User: What surface of the target does this nanobody cover?

The target, UPF0311 protein CA_C3321 from Clostridium acetobutylicum: MDITNIKEMNYEEVFSITITVDKPILIGQDDIVGRRQLIPIISGKVSGNNFNGKVLPGGIDSQIVRPDGKCELSARYAIRLDDGAAIYIENNGIRTVPDEYIEAVKSGEFVDPNAYYFRTIPTFETYSPKYKWMMNHIFVCCASRLPENVLLKFYKIS

The starting nanobody: EVQLVESGGGLVQPGGSLRLSCAASGFTLSDYTMGWFRQAPGQEREFVAWIHVELGITYYSDSAKGRFTISRDNAKNTVYLQMNSLKPEDTGVYFCAKGKIGGTKAEYYDSWGQGTQVTVSS

The two are predicted to dock like this:
């Protein structure tokens, strides 16, 4: 048996979410810890093949911008699909921005998403039999800041 | 050599419409964000709209939103600004600009056209 026949990793986009957030709430900032801010998640739209719905209110993205500029994100929120199923999401990751774009990103200006690194690892919790397969797969998310919302593309690893 | 040439300006009555064009040469339009700014006499350049050409993402100033539409034609390497419901306050020289990022500040743009005059007057 040749071990080179072991299945390689593959991925596919399953759905995307466009999230509308509220004004950041600054918790604190110093040169050692970084800048802690909470970003309320207000609403959003879920789009996919037979996977459509909305983002429920009451979610939060807890962000820490480290002194070197790396942003660490930890979001918790839920979605409700058009068929009535709800899915709870925890999404953790990082955003790193080249020095030439730091001020533009900090001031809320649009920067080409291909010019920075913004990746997260979501996990899902659902009580619907139809969607329980999501708890048995690893996903990766590619995130982009758009002018008025955040776009998240969810890829299943297979 | 990067060049941006605006056209389509003119005199129009309040409530009228104009379509501005920005013909680009010396670069591929789809690699950039393109913006429109305007300047009235004695004032600084004011942001109007931008478009990220590759992604089709657009953004408008409060004064332009709902009345103006920025668009592009990649085959013609041209960006447009459709201006409807024009007001005397829209009078000024309109400039097309090229930059790597979208933004409302002129400093985010590294190349500019010479401008086209728009006058809204009864």
């Amino acid at each position: 048996m040749d071990i080179t026949n072991i299945k390689e990793m593959n991925y596919e986009e399953v759905f995307s979410i466009t999230i509308t957030v509220d004004k950041p709430i600054l918790i604190g900032q110093d040169d050692i810890v970084g800048r802690r801010q909470l970003i309320p998640i207000i609403s959003g739209k879920v789009s996919g093949n037979n996977f459509n719905g909305k983002v429920l209110p009451g979610g939060i993205d807890s962000q820490i911008v480290r002194p070197d500029g790396k942003c660490e994100l930890s979001a918790r929120y839920a979605i409700r699909l058009d068929d009535g199923a709800a899915i709870y999401i925890e999404n953790n990751g990082i955003r790193t921005v080249p020095d030439e774009y730091i001020e533009a990103v900090k001031s809320g200006e649009f920067v080409d998403p291909n010019a920075y690194y913004f990746r997260t690892i979501p996990t899902f919790e659902t009580y619907s039999p139809k969607y329980k397969w999501m708890m048995n797969h690893i996903f990766v998310c590619c995130a982009s800041r758009l002018p008025e919302n955040v776009l998240l593309k969810f890829y299943k690893i297979s | 050599e990067v060049q941006l040439v605006e056209s389509g300006g003119g005199l129009v009555q309040p409530g009228g419409s104009l379509r501005l064009s920005c013909a680009a040469s010396g670069f591929t339009l789809s690699d950039y964000t393109m913006g429109w700014f305007r300047q009235a006499p004695g004032q600084e350049r004011e942001f109007v709209a931008w478009i990220h050409v590759e992604l089709g993402i657009t953004y408008y100033s409060d004064s332009a939103k709902g009345r103006f539409t920025i668009s592009r034609d990649n085959a013609k390497n041209t960006v447009y600004l459709q201006m409807n419901s024009l007001k005397p306050e829209d009078t000024g020289v309109y400039f097309c600009a090229k930059g790597k990022i979208g933004g409302t500040k002129a400093e985010y743009y590294d190349s500019w056209g010479q401008g086209t005059q728009v006058t809204v007057s009864s």

Reply: The modelled site spans helix and loop residues between target Tyr101 and Asn114, plus Leu146 to Glu148, mixing hydrophobic and acidic side chains. The starting design, our first parent sequence, has no reliable placement there. All structures and binding effects here come from computation rather than measurement. Numbering is sequential along each chain, not by an antibody scheme.

User: Does the H52N, I101L variant bind more tightly than the parent sequence?

Reply: No, predicted binding is weaker. The binder trades a ring for a small amide in CDR2 and shifts a side-chain branch in CDR3. Neither version docks convincingly, so contacts cannot explain the loss.

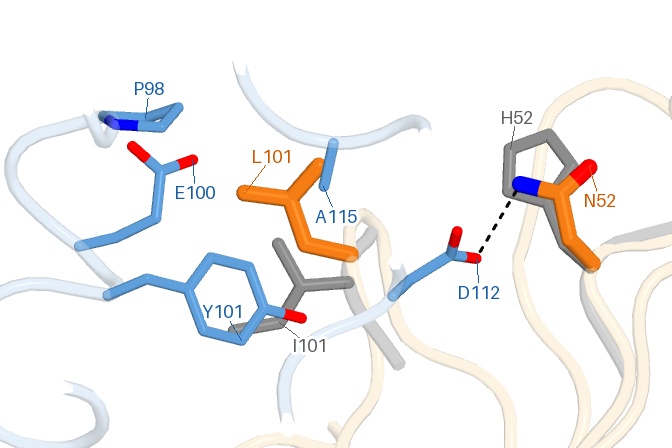
H52N and I101L by target Tyr101 and Asp112, with the old binder overlaid on the new pose (old side chains gray, new orange, target blue). Each close-up shows one of several predicted models, with close polar atoms joined by dashes; the text goes by what most predictions agree on, which may be fewer bonds.

User: In which direction do H52K and T58F push binding?

Reply: Downward, in the prediction. These swaps add a positive charge and an aromatic ring to CDR2, but the binder's placement stays uncertain, as does the cause.

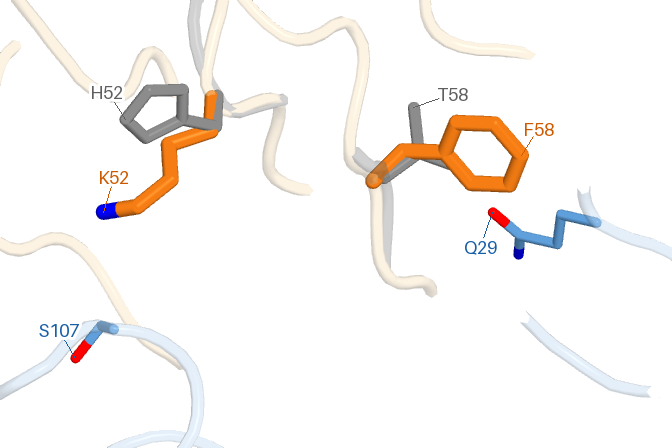
H52K and T58F by target Gln29 and Ser107, with the old binder overlaid on the new pose.

User: What is your verdict on H52Y with L55G: help, hindrance or neither?

Reply: A predicted hindrance. CDR2 gains a larger ring and loses a leucine side chain, with no dependable contacts to interpret. The parent sequence stands.

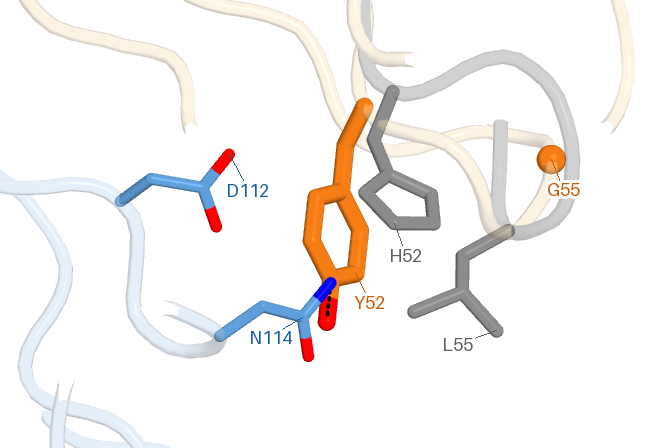
H52Y and L55G by target Asp112 and Asn114, with the old binder overlaid on the new pose.

User: Is binding preserved with H52Y and I101V?

Reply: Preserved and improved, as modelled, and both swaps carry forward. A credible pose appears: binder Tyr52 rests against target Phe110 and Asp112, hydrogen-bonding to the latter, while binder Val101 meets target Tyr101. Tyrosine's ring and hydroxyl plausibly suit this aromatic and acidic patch. Yet H52Y also features in the previous, losing trial, so it cannot take sole credit.

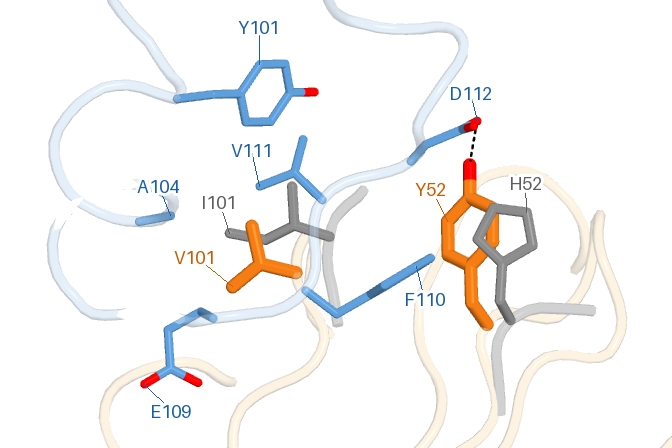
H52Y and I101V by target Tyr101, Phe110 and Asp112.

User: Does W50M with V101M improve binding, or is it a liability?

Reply: It's a large predicted liability. In the parent sequence, Trp50 lies against target Phe110 and Pro147, and Val101 against target Tyr101. The variant has no clear pose, perhaps because flexible methionines replace those firmer shapes poorly.

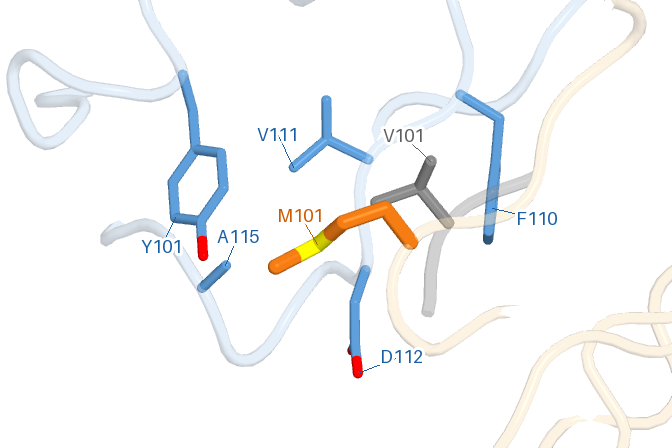
V101M by target Tyr101 and Phe110, with the old binder overlaid on the new pose.

User: Do T58S and G103Y give tighter binding?

Reply: No, computed binding is far weaker. Binder Thr58 only grazes target Pro147, as binder Gly103 does target Glu109. Such light contacts hardly explain why the pose becomes unreliable, though tyrosine may be too bulky there.

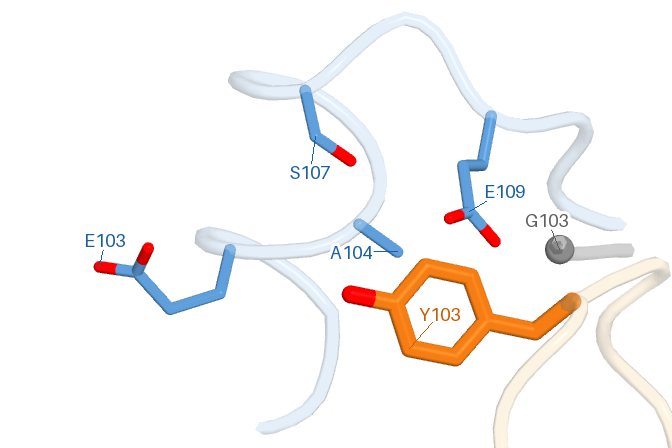
G103Y by target Ser107 and Glu109.

User: Which way do V101L and Y108N move binding?

Reply: Sharply downward, by prediction. Binder Val101 and Tyr108 sit against target Tyr101 and Glu109 respectively, whereas the variant has no settled position. Leucine's extra length or the lost aromatic ring could be responsible.

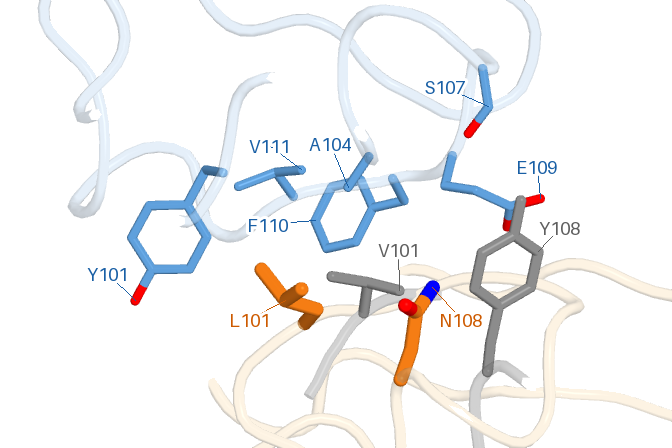
V101L and Y108N by target Tyr101 and Glu109.

User: Are G102W and G103R a help, a hindrance or neither?

Reply: A major hindrance, as modelled. Binder Gly102 makes a backbone-to-backbone hydrogen bond with target Phe110. Replacing both glycines with large residues may obstruct that close approach, and no trustworthy pose remains.

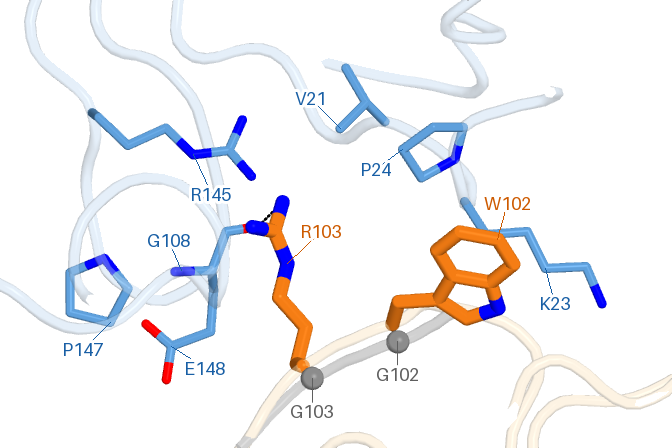
G102W and G103R by target Arg145, Pro147 and Glu148, with the old binder overlaid on the new pose.

User: Does binding hold up with T58I and G102W?

Reply: No, it is predicted to fall steeply. Binder Thr58's faint contact with target Pro147 and binder Gly102's backbone bond give way to uncertain docking. Tryptophan is again a suspect, though this trial does not isolate it.

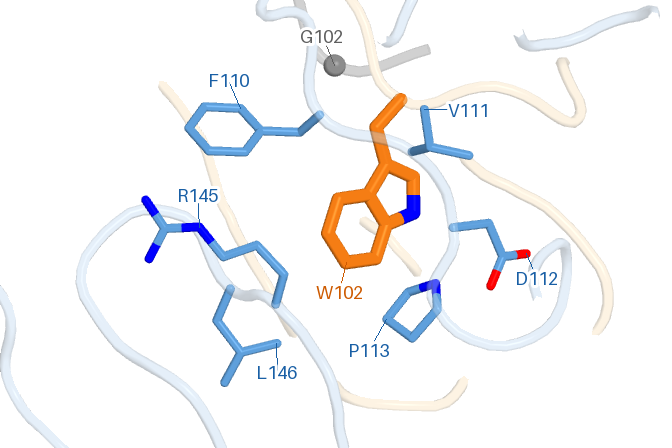
G102W by target Phe110, Val111 and Asp112.

User: Are W50I and Y52K an improvement or a liability?

Reply: A serious computed liability. Two binder rings that touch target Phe110 disappear, along with the hydroxyl suited to target Asp112. Lysine could in principle pair with that acid, but the poorly defined pose suggests it cannot compensate.

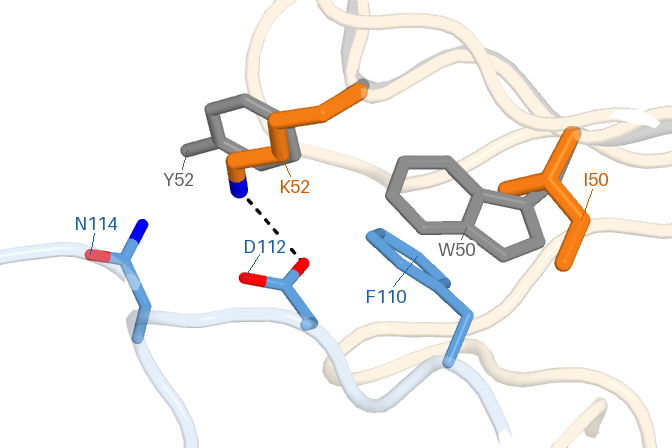
W50I and Y52K by target Phe110 and Asp112, with the old binder overlaid on the new pose.

User: Does the V101L, G102E variant bind more tightly?

Reply: No, expected binding is much weaker. The parent sequence uses these positions to reach target Tyr101 and Phe110, and the variant cannot be placed reliably. Glutamate might crowd the backbone bond or be repelled by this acidic surface.

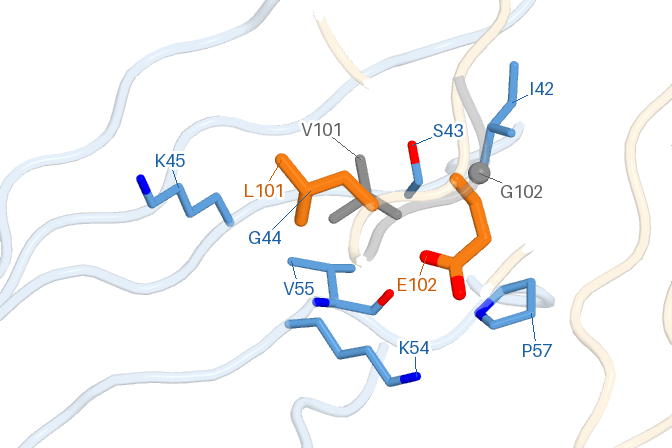
V101L and G102E by target Lys45 and Lys54, with the old binder overlaid on the new pose.

User: Where do W50V and Y59S take binding?

Reply: Far downward, in the model. Binder Trp50 covers target Phe110 and Pro147, and binder Tyr59 covers target Pro147 and Glu148. Valine and serine are probably too small to do likewise, and docking becomes doubtful.

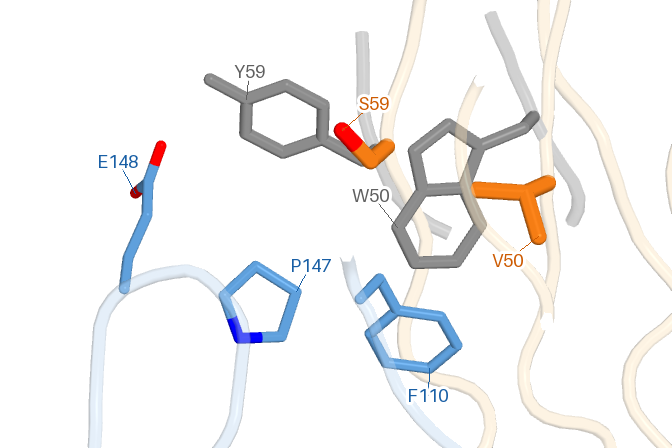
W50V and Y59S by target Phe110, Pro147 and Glu148.

User: How would you judge Y52F with T104E?

Reply: A large predicted hindrance, with no dependable pose. Phenylalanine lacks the hydroxyl that binder Tyr52 offers target Asp112, and glutamate adds negative charge where binder Thr104 brushes target Glu109. Either swap could do the damage.

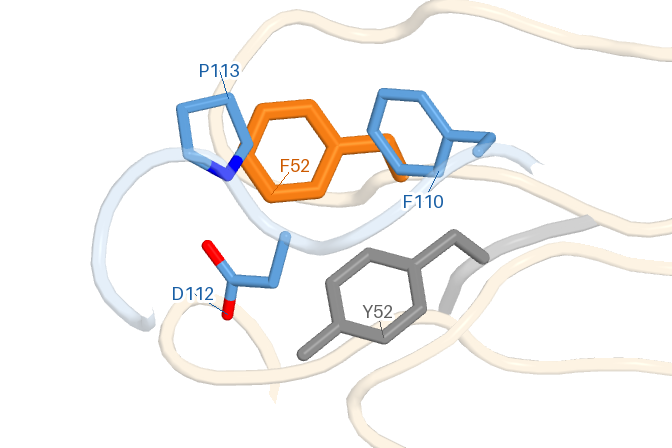
Y52F by target Phe110, Asp112 and Pro113.

User: Is binding preserved in the K100V, Y108W variant?

Reply: Preserved and improved, by prediction, so both swaps join the parent sequence. Where binder Tyr108 touches target Glu109, the broader Trp108 hydrogen-bonds to it and also reaches target Glu103 and Ala104. That may explain the gain, although binder position 100, with no steady contact before or after, could act indirectly. Binder Glu54 now lies near the like-charged target Asp112.

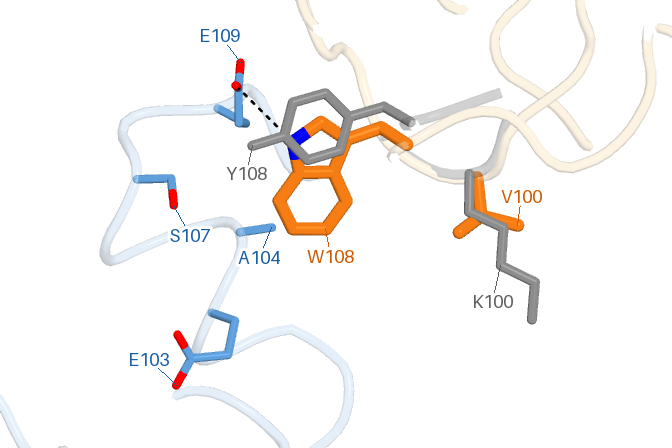
K100V and Y108W with target Glu103, Ala104 and Glu109.

User: Does E54K with G103S improve binding, or is it a liability?

Reply: It greatly improves predicted binding, and both swaps are kept. Binder Lys54 replaces a likely repulsion with a salt bridge to target Asp112. Binder Ser103 hydrogen-bonds to target Glu109, which glycine only skims. That glutamate also gains a salt bridge with binder Lys105 and loses its hydrogen bond with binder Trp108. Better pairing with both acids probably helps, but the swaps' shares cannot be separated.

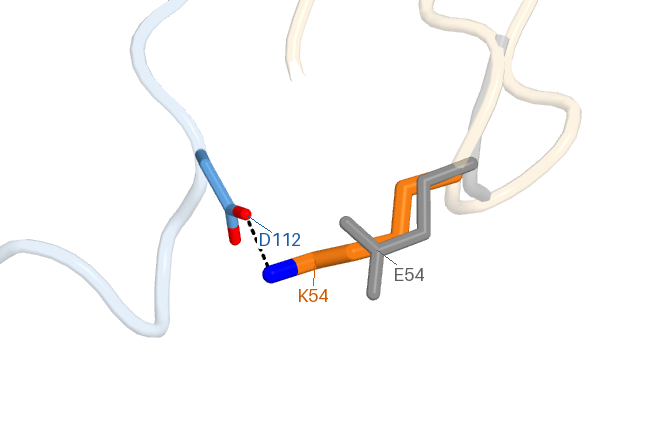
E54K by target Asp112.

User: Which design is best overall?

Reply: The one carrying H52Y, E54K, K100V, I101V, G103S and Y108W. It has a confidently modelled interface and is predicted to bind far better than the start.

Its sequence: EVQLVESGGGLVQPGGSLRLSCAASGFTLSDYTMGWFRQAPGQEREFVAWIYVKLGITYYSDSAKGRFTISRDNAKNTVYLQMNSLKPEDTGVYFCAKGVVGSTKAEWYDSWGQGTQVTVSS

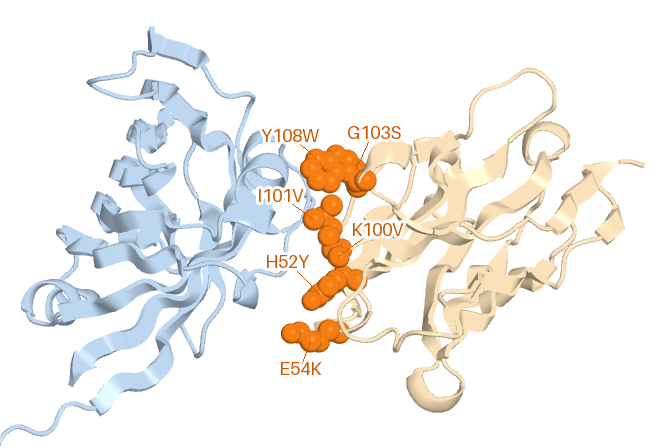
The final complex, with target pale blue, binder pale orange and side chains changed from the start as orange spheres.

User: What does this target want from a binder?

Reply: In CDR2, the predictions favor aromatic and hydrophobic side chains, Trp50, Tyr52, Ile57 and Tyr59, around target Phe110 and Pro147, with binder Tyr52's hydroxyl and a positive Lys54 meeting target Asp112.

In CDR3, they favor compact Val101 against target Tyr101, Gly102 for the backbone bond to target Phe110, and broad Trp108 over target Glu103, Ala104 and Glu109. The binder's small, polar Ser103 and positive Lys105 partner that same Glu109.

They disfavor removing the binder's interface rings, longer side chains at its position 101, bulk at 102 or 103, and acids facing the target's acids. Since every trial pairs two swaps, each single-position preference remains an inference.